Designing a nanobody against the molybdopterin synthase sulfur carrier subunit

The target is the molybdopterin synthase sulfur carrier subunit from Alphaproteobacteria.

Target sequence: MTNVGHNSGDAAASQRHVVTVSLPTALVRLFPGSPNQVQIEARDVAEVVDGLEERWPGMRDRLTDSRPSIRKHLNIFVGADKAQLDTPVSAGTKVTILTAMSGG

Starting nanobody and first template, numbered sequentially: QVQLVESGGGLVQPGGSLRLSCAASGSISSLDLMGWYRQAPGEQRESVASMTRGGLIEYADSVKGRFTISRDNAKNTVALQMNSLKPEDTAVYYCHALDWTPDRLGEYWGQGTQVTVSS

In silico complex, binder last:
Amino acid sequence: MTNVGHNSGDAAASQRHVVTVSLPTALVRLFPGSPNQVQIEARDVAEVVDGLEERWPGMRDRLTDSRPSIRKHLNIFVGADKAQLDTPVSAGTKVTILTAMSGG
Amino acid sequence: QVQLVESGGGLVQPGGSLRLSCAASGSISSLDLMGWYRQAPGEQRESVASMTRGGLIEYADSVKGRFTISRDNAKNTVALQMNSLKPEDTAVYYCHALDWTPDRLGEYWGQGTQVTVSS
């Protein structure tokens, strides 16, 4: 099947999606009151990080550097795919944040 | 590298008190979180109490109101005051610390100290 165009840009421009974000246990423990899973309304991974920061101030600094980019000791996945900050998200997709250390 | 050394465990009667202490040493950065876990025979390790560098505290429901965590950031120590001890508090208690730097996550554990509550 051959697609003539890419449709994700139009969806991202028109609305945010509610996605489930899975946080690593170490992050949850550093931010009391945060859950291992949280729903965030976002168009892409950068907006997921913004939503986390709104709820738990300081999370952005733990997740991204000043370029900005995802910190090297972390991986973020959208579904099964390793993501960057500009990776789009869609409804029903799980966003998983993992540390470079094995999950604790 | 960070080393954690516990002290203060022992044998105590039900209703008694103990104070656990843990000192961190070595190449200490910030120790964003310090706290205590415990593990009883045949059970999974569980979080007992934790305290962020900024003073935010969490307790397990089973110990709330009986245990008090405190921390001295200048000395890099954490303590657990355990009052009204019950036989179900019998476990090995482990000091735990997290250090989340821009470049790495450091997680550290003590060797454990036995607490036994028995008549």
């Amino acid at each position: 099947m051959t697609n003539v165009g890419h449709n994700s840009g139009d969806a991202a421009a028109s609305q945010r999606h509610v996605v489930t974000v899975s946080l690593p246990t170490a992050l949850v423990r550093l931010f009391p009151g945060s859950p291992n899973q949280v729903q965030i309304e976002a168009r892409d991974v950068a907006e997921v990080v913004d939503g986390l920061e709104e709820r738990w101030p300081g999370m952005r600094d733990r997740l991204t550097d000043s370029r900005p980019s995802i910190r090297k000791h972390l991986n973020i996945f959208v579904g099964a795919d390793k993501a960057q900050l500009d990776t789009p998200v869609s409804a029903g997709t799980k966003v998983t944040i993992l540390t470079a250390m094995s999950g604790g | 590298q960070v080393q954690l050394v516990e002290s203060g465990g022992g044998l105590v009667q039900p209703g008694g008190s103990l104070r656990l202490s843990c000192a961190a040493s070595g190449s200490i950065s910030s120790l964003d979180l310090m706290g205590w876990y415990r593990q009883a025979p045949g059970e999974q390790r569980e979080s007992v109490a934790s305290m962020t560098r900024g003073g935010l505290i969490e307790y397990a429901d089973s110990v709330k109101g009986r245990f008090t965590i405190s921390r001295d950031n200048a000395k890099n120590t954490v303590a657990l005051q355990m009052n009204s001890l019950k036989p179900e508090d019998t476990a090995v208690y482990y000091c735990h610390a997290l250090d989340w730097t821009p470049d790495r996550l450091g997680e550290y554990w003590g060797q454990g100290t036995q607490v036994t509550v028995s008549s």

Every structure and binding outcome here comes from computation rather than experiment.

The binder's Leu33, in CDR1, rests against target Arg29, while its Gly106, in CDR3, has no lasting contact. Might the L33V, G106A variant be expected to bind more poorly?

Result: No, it should bind better, and it becomes the template. Val33 meets both Arg29 and Leu30 of the target, Ala106 grazes target Ser102, and binder Glu107 gains target Met101. Compact valine may suit this helix, though either swap could be responsible.

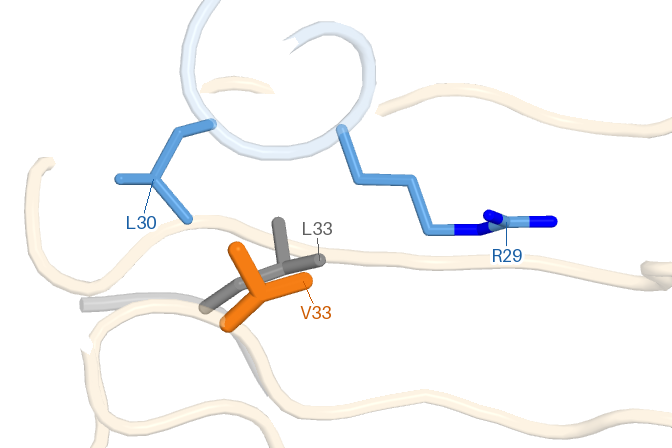
L33V beside target Arg29 and Leu30, with the old side chain gray, the new one orange and target residues blue. In every panel, a dashed line is a polar contact in that particular model; only those that persist from model to model count as bonds in the text.

Binder Glu58, in CDR2, touches target Pro32 and hydrogen-bonds to the target's Gly33 backbone. In CDR3, Leu98 covers target Ala26, Arg29 and Leu30, and Ala106 grazes target Ser102. Is E58Y with L98D and A106G a favourable change?

Result: No, it is predicted to be very unfavourable, and no reliable binding arrangement emerges. Burying aspartate against a largely nonpolar surface is a plausible cause, although the other swaps may contribute.

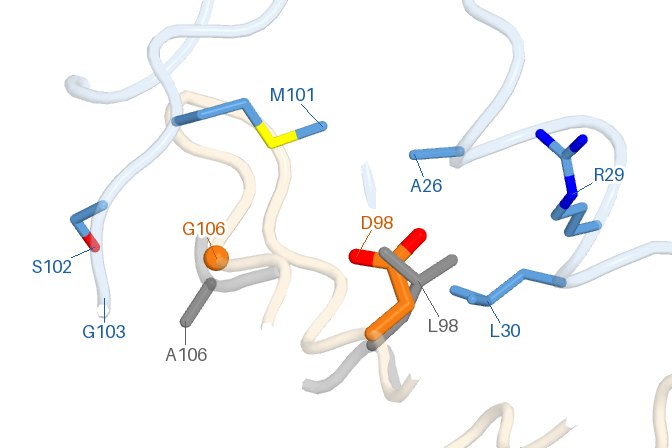
L98D and A106G laid onto the earlier pose, near target Ala26, Arg29, Leu30 and Met101.

Binder Val33 contacts target Arg29 and Leu30. Leu105, in CDR3, lies against target Ala26, Thr99 and Met101, and its backbone hydrogen-bonds to target Ser102. If V33N and L105G were the only differences from the template, would predicted binding remain the same?

Result: No, it would fall sharply, and the variant cannot be placed with confidence. One nonpolar side chain turns polar and another disappears, so two hydrophobic contacts probably suffer together.

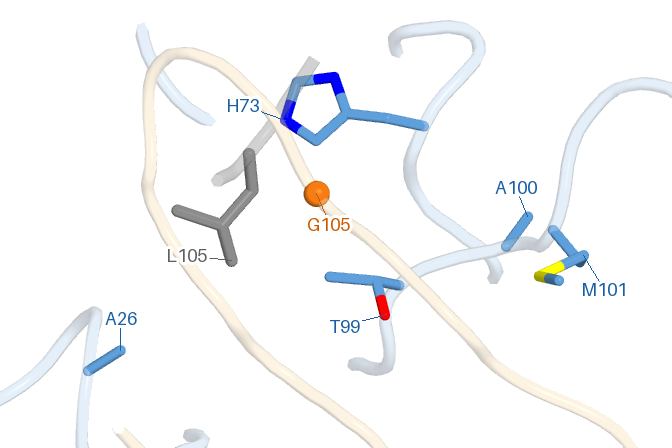
L105G near target Ala26, His73, Thr99 and Met101.

The template retains Glu58, by target Pro32 and Gly33, and Leu98, over target Ala26, Arg29 and Leu30. Do E58D and L98I affect binding?

Result: They seem to: predicted binding improves, and this is the new template. Ile98 keeps leucine's partners, and binder Thr52 gains target Leu30. Asp58 only brushes target Arg29, while binder Leu105 loses target Met101 and its bonds to Ser102. A better fit against the helix may outweigh these losses, but neither swap is isolated.

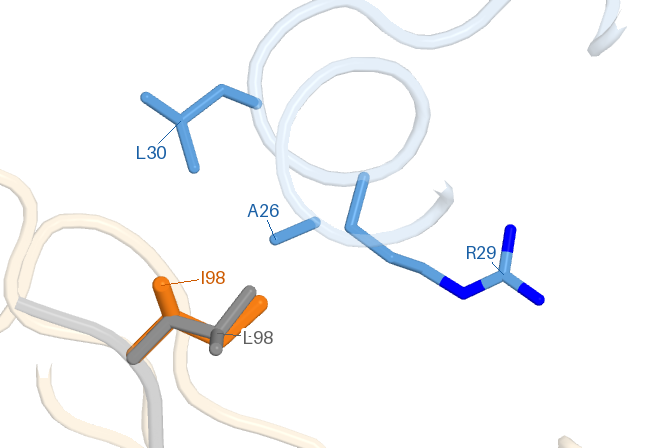
L98I against target Ala26, Arg29 and Leu30.

In CDR1, binder Asp32 touches target Leu30 and forms a salt bridge with target Arg62, while Val33 meets target Arg29 and Leu30. Ile57, in CDR2, skims target Pro32. Would D32F, V33D and I57W compromise the binder's hold?

Result: Yes, severely, in the prediction, which finds no dependable pose. Phenylalanine cannot form the salt bridge, and aspartate puts a charge beside the target's leucine. Either could be costly, and the tryptophan's part is unknown.

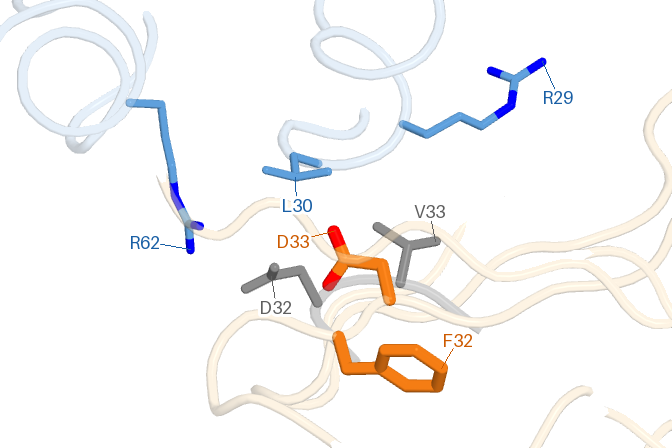
V33D and D32F laid onto the earlier pose, with target Arg29, Leu30 and Arg62.

Binder Thr101, in CDR3, makes only light contact with target His73. Does T101Y weaken or strengthen binding?

Result: It weakens predicted binding, so threonine stays. Tyr101 touches His73 just as lightly. Binder Pro102 loses its backbone hydrogen bond to His73, while binder Ser47 gains a hydrogen bond to target Arg29. The ring may disturb the loop, but the contacts do not settle the cause.

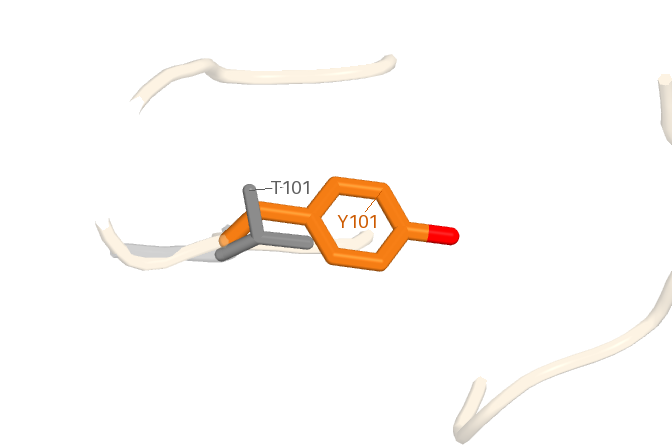
T101Y, with no target residue close enough to be drawn.

Binder Ser29, in CDR1, has no steady partner, Leu56 in CDR2 leans on target Pro32, and Arg104 in CDR3 grazes target His73. Might the S29G, L56E, R104Y variant be expected to bind more poorly?

Result: No, better binding is expected, and all three swaps enter the template. Each new residue keeps much the same contacts. Binder Leu105 shifts from target Ala26 to His73, and binder Pro102 loses its bond to His73. These changes do not explain the gain, though less positive charge might suit a site bearing several arginines.

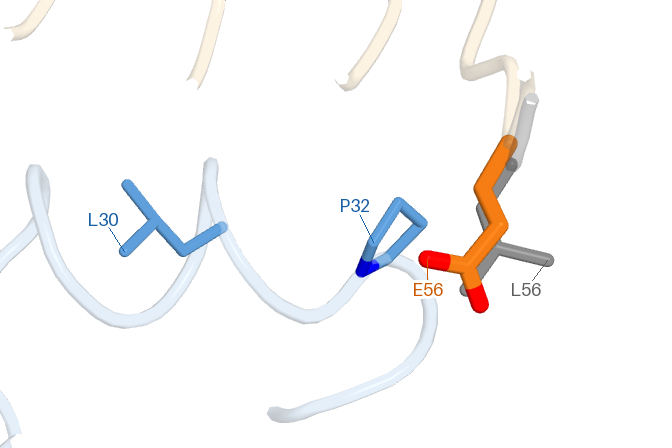
L56E near target Leu30 and Pro32.

Binder Glu56 now rests on target Pro32, and Asp103, in CDR3, brushes target His73. Would E56L with D103E be favourable for binding?

Result: The pair is predicted to be about neutral, and the template stands. Both replacements keep the same contacts. Leucine and glutamate can each lay carbon atoms against proline, which suggests that the charge at position 56 matters little.

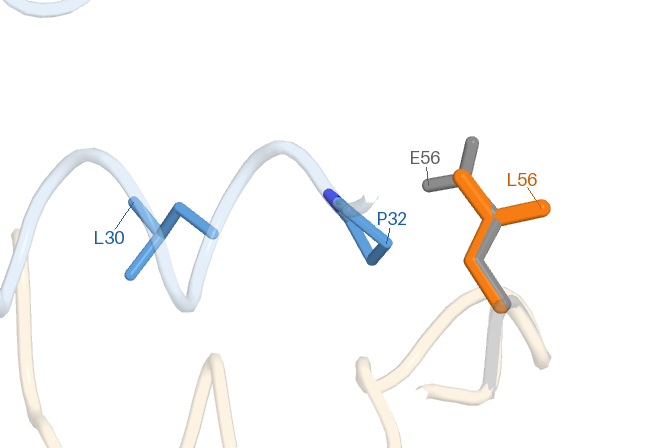
E56L near target Leu30 and Pro32.

Binder Asp32 touches target Leu30 and pairs with target Arg62, while Ser50, in CDR2, just reaches target Arg29. With D32T and S50L as the only differences, would predicted binding remain the same?

Result: No, it would drop steeply, leaving no trustworthy pose. Threonine, like phenylalanine earlier, lacks the charge to pair with Arg62. That shared loss points to the salt bridge, although Leu50 may also do harm.

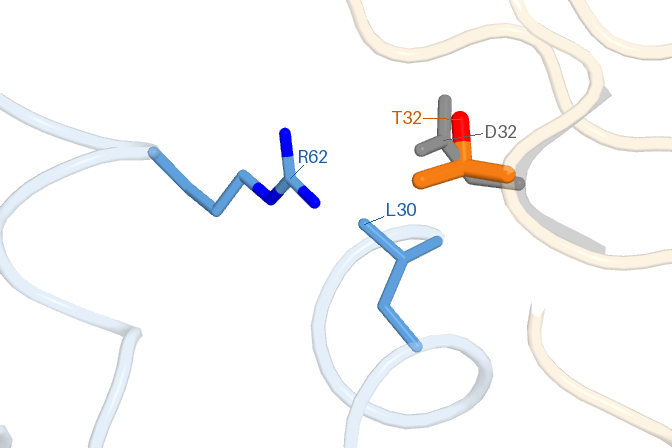
D32T near target Leu30 and Arg62.

Binder Glu56 lies against target Pro32, and Glu107, in CDR3, skims target Ala26. Do E56V and E107Y affect binding?

Result: They seem to: predicted binding weakens, and neither is kept. Val56 still meets Pro32, and Tyr107 sits more firmly on Ala26. Binder Pro102 regains its bond to target His73, while binder Leu105 loses that residue. The contacts give no clear reason, but removing two acids near an arginine-rich site may be unhelpful.

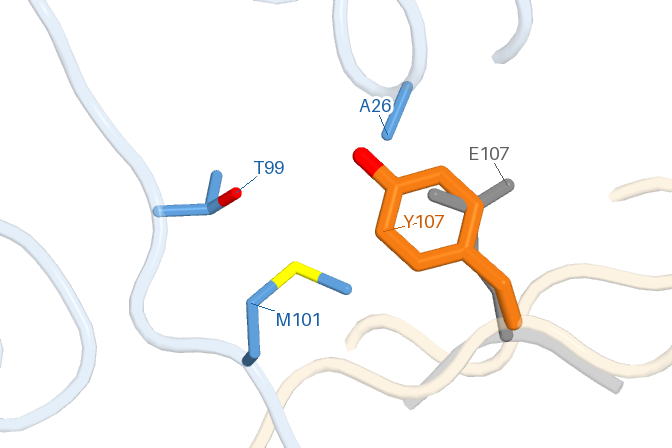
E107Y near target Ala26, Thr99 and Met101.

Binder Asp32 engages target Leu30 and Arg62, Asp58 lightly touches target Arg29 and Pro32, and Ile98 covers target Ala26, Arg29 and Leu30. Would D32F, D58L and I98L compromise the hold?

Result: Yes, a large loss is predicted, with no convincing placement on the target. Leucine at 98 served in earlier templates, so suspicion falls on the lost acids, particularly Asp32 and its salt bridge.

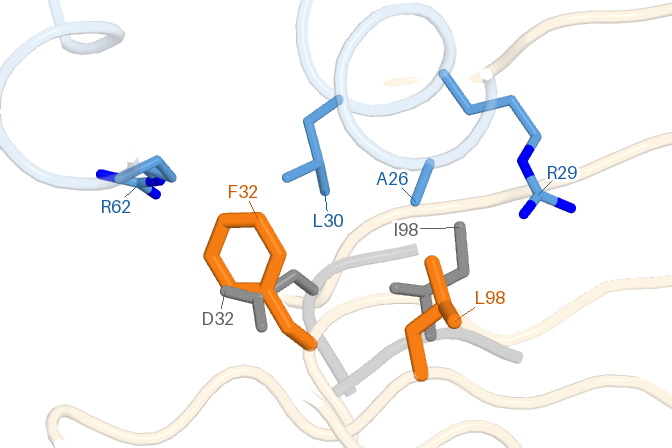
D32F and I98L with target Ala26, Arg29, Leu30 and Arg62.

Binder Ile98 spans target Ala26, Arg29 and Leu30, while Leu105 contacts target His73, Thr99 and Met101. Does I98V with L105Y weaken or strengthen binding?

Result: It greatly weakens predicted binding and is discarded. Val98 retains only a faint contact with Ala26, while Tyr105 meets target Ala26, His73 and Thr99. Valine, one carbon shorter, seems unable to cover the helix, though tyrosine's hydroxyl could also carry a cost.

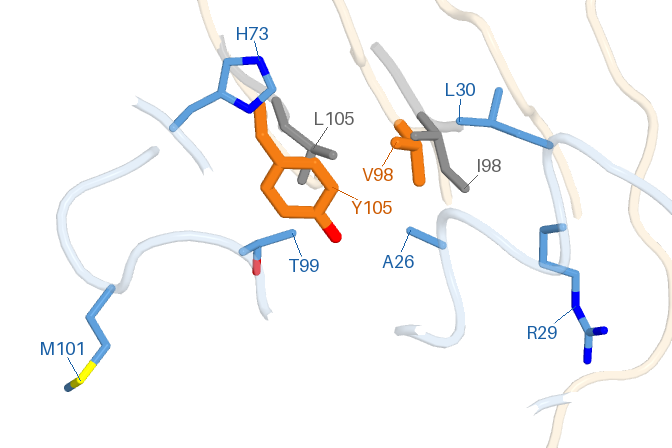
L105Y and I98V with target Ala26, Arg29, Leu30, His73, Thr99 and Met101.

Binder Leu105 still lies against target His73, Thr99 and Met101. Might the L105F variant be expected to bind more poorly?

Result: No, it should bind better, and it becomes the template. Phe105 contacts target Ala26 and Thr99. It has fewer partners, but its flat, nonpolar ring probably fits this surface more closely. Since a ring is accepted here, the previous variant likely suffered from Val98, the hydroxyl, or both.

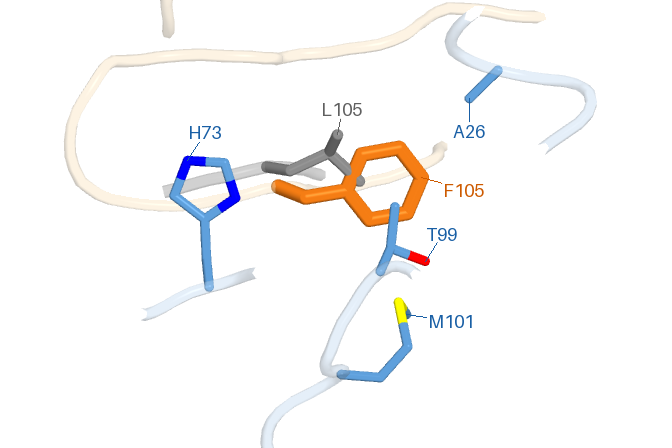
L105F among target Ala26, His73, Thr99 and Met101.

Binder Ser50 makes only a glancing contact with target Arg29. Is S50Y a favourable change?

Result: It is predicted to be roughly neutral, so serine stays. Tyr50 lies against Arg29, as aromatic rings often do with arginine, but binder Ile98 loses target Leu30. The gain and loss may cancel.

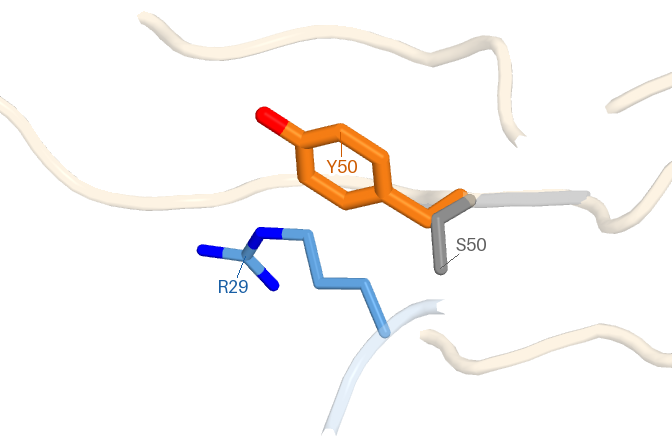
S50Y beside target Arg29.

Binder Val33 sits against target Arg29 and Leu30. If V33A were the only difference from the template, would predicted binding remain the same?

Result: No, it would decrease, and valine is retained. Ala33 only grazes Leu30. Binder Asp32 and Ile98 also lose Leu30, and target Arg29 exchanges its hydrogen bond with binder Tyr37 for one with Ser47. Valine's bulk appears to keep its neighbours seated on the helix.

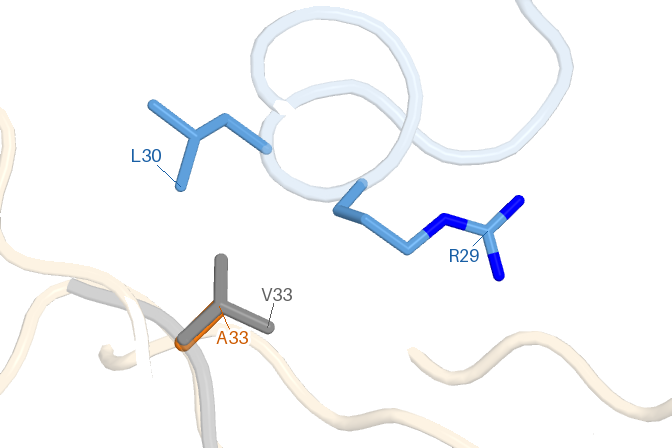
V33A near target Arg29 and Leu30.

With binder Val33 again meeting target Arg29 and Leu30, does V33R affect binding?

Result: It seems to: predicted binding weakens greatly, and the swap is dropped. Arg33 touches target Leu30 and Pro32 and hydrogen-bonds to the Leu30 backbone. Binder Asp58 gains Pro32, and target Arg29 finds binder His96 and a salt bridge with Glu107. However, binder Tyr37 loses its bond to Arg29, and Thr52 loses Leu30 and Pro32. The long, charged side chain probably displaces a better arrangement.

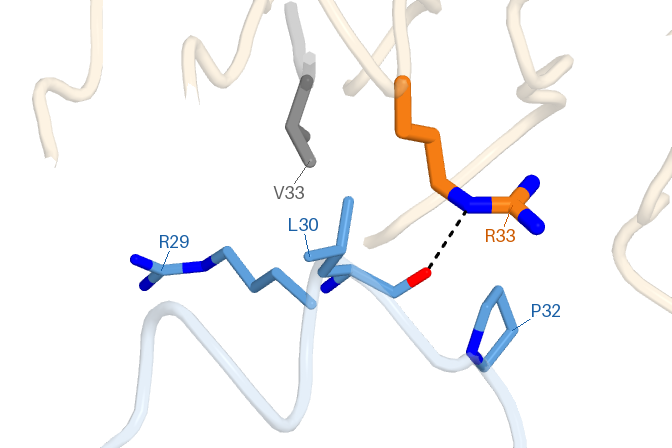
V33R with target Arg29, Leu30 and Pro32.

Binder Thr52, in CDR2, contacts target Leu30 and Pro32, and Ile98 covers target Ala26, Arg29 and Leu30. Would T52S and I98T compromise the hold?

Result: Yes, badly, according to the prediction, which yields no credible pose. Both swaps strip nonpolar surface from around Leu30, a likely cause, although their shares cannot be separated.

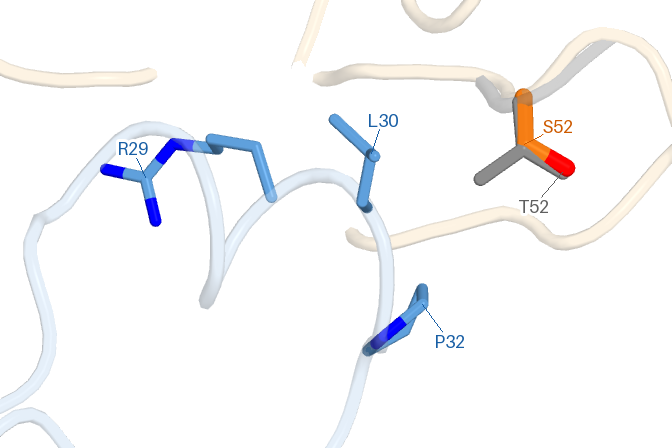
T52S laid onto the earlier pose, near target Arg29, Leu30 and Pro32.

Binder Tyr104 brushes target His73, and Phe105 rests on target Ala26 and Thr99. Does Y104W with F105L weaken or strengthen binding?

Result: It weakens predicted binding, and the template stands. Trp104 still only brushes His73, and Leu105 trades Ala26 for His73, while binder Asp58 gains a salt bridge with target Arg29. Losing phenylalanine is the likelier cause, given its earlier advantage on its own.

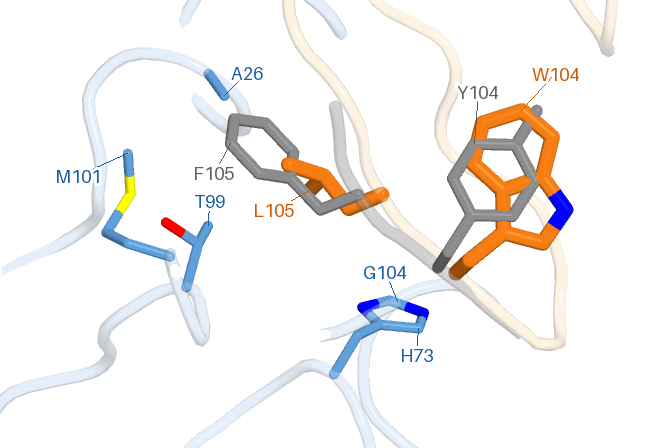
F105L and Y104W near target Ala26, His73, Thr99 and Met101.

The best design overall carries S29G, L33V, L56E, E58D, L98I, R104Y, L105F and G106A. It has a confidently modelled interface and is predicted to bind far better than the starting nanobody.

Final sequence: QVQLVESGGGLVQPGGSLRLSCAASGSIGSLDVMGWYRQAPGEQRESVASMTRGGEIDYADSVKGRFTISRDNAKNTVALQMNSLKPEDTAVYYCHAIDWTPDYFAEYWGQGTQVTVSS

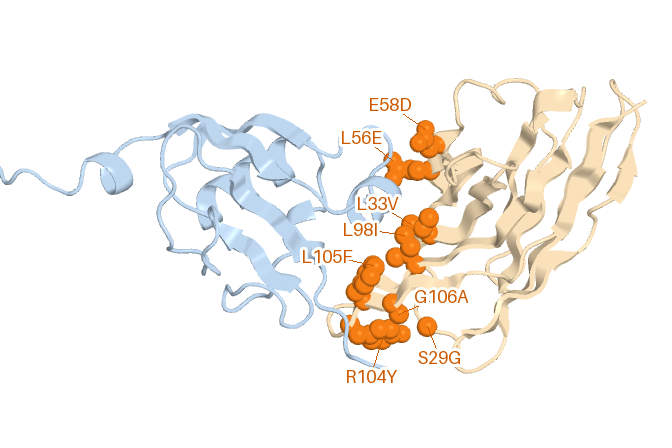
The final complex, with the target pale blue, the binder pale orange and side chains that differ from the start as orange spheres.

The predictions favour close, nonpolar coverage of the target's helix at Ala26, Arg29 and Leu30. On the binder, that means valine at 33, isoleucine or leucine at 98 and phenylalanine at 105, with Thr52 spanning target Leu30 and Pro32. Binder Trp100, never varied, reaches from that helix to target Arg62, His73, Leu74 and Thr99.

Around this core, the models favour keeping binder Asp32 paired with target Arg62 and framework Tyr37 hydrogen-bonded to target Arg29, although neither is tested alone. Binder position 50 accepts serine or tyrosine, and 56 appears to take leucine or glutamate.

The predictions argue against shrinking binder positions 33 and 98, making them polar or charged, removing the acid at 32, or placing tyrosine at 101. Extra contacts at the edge do not appear to compensate for a disturbed fit around target Leu30.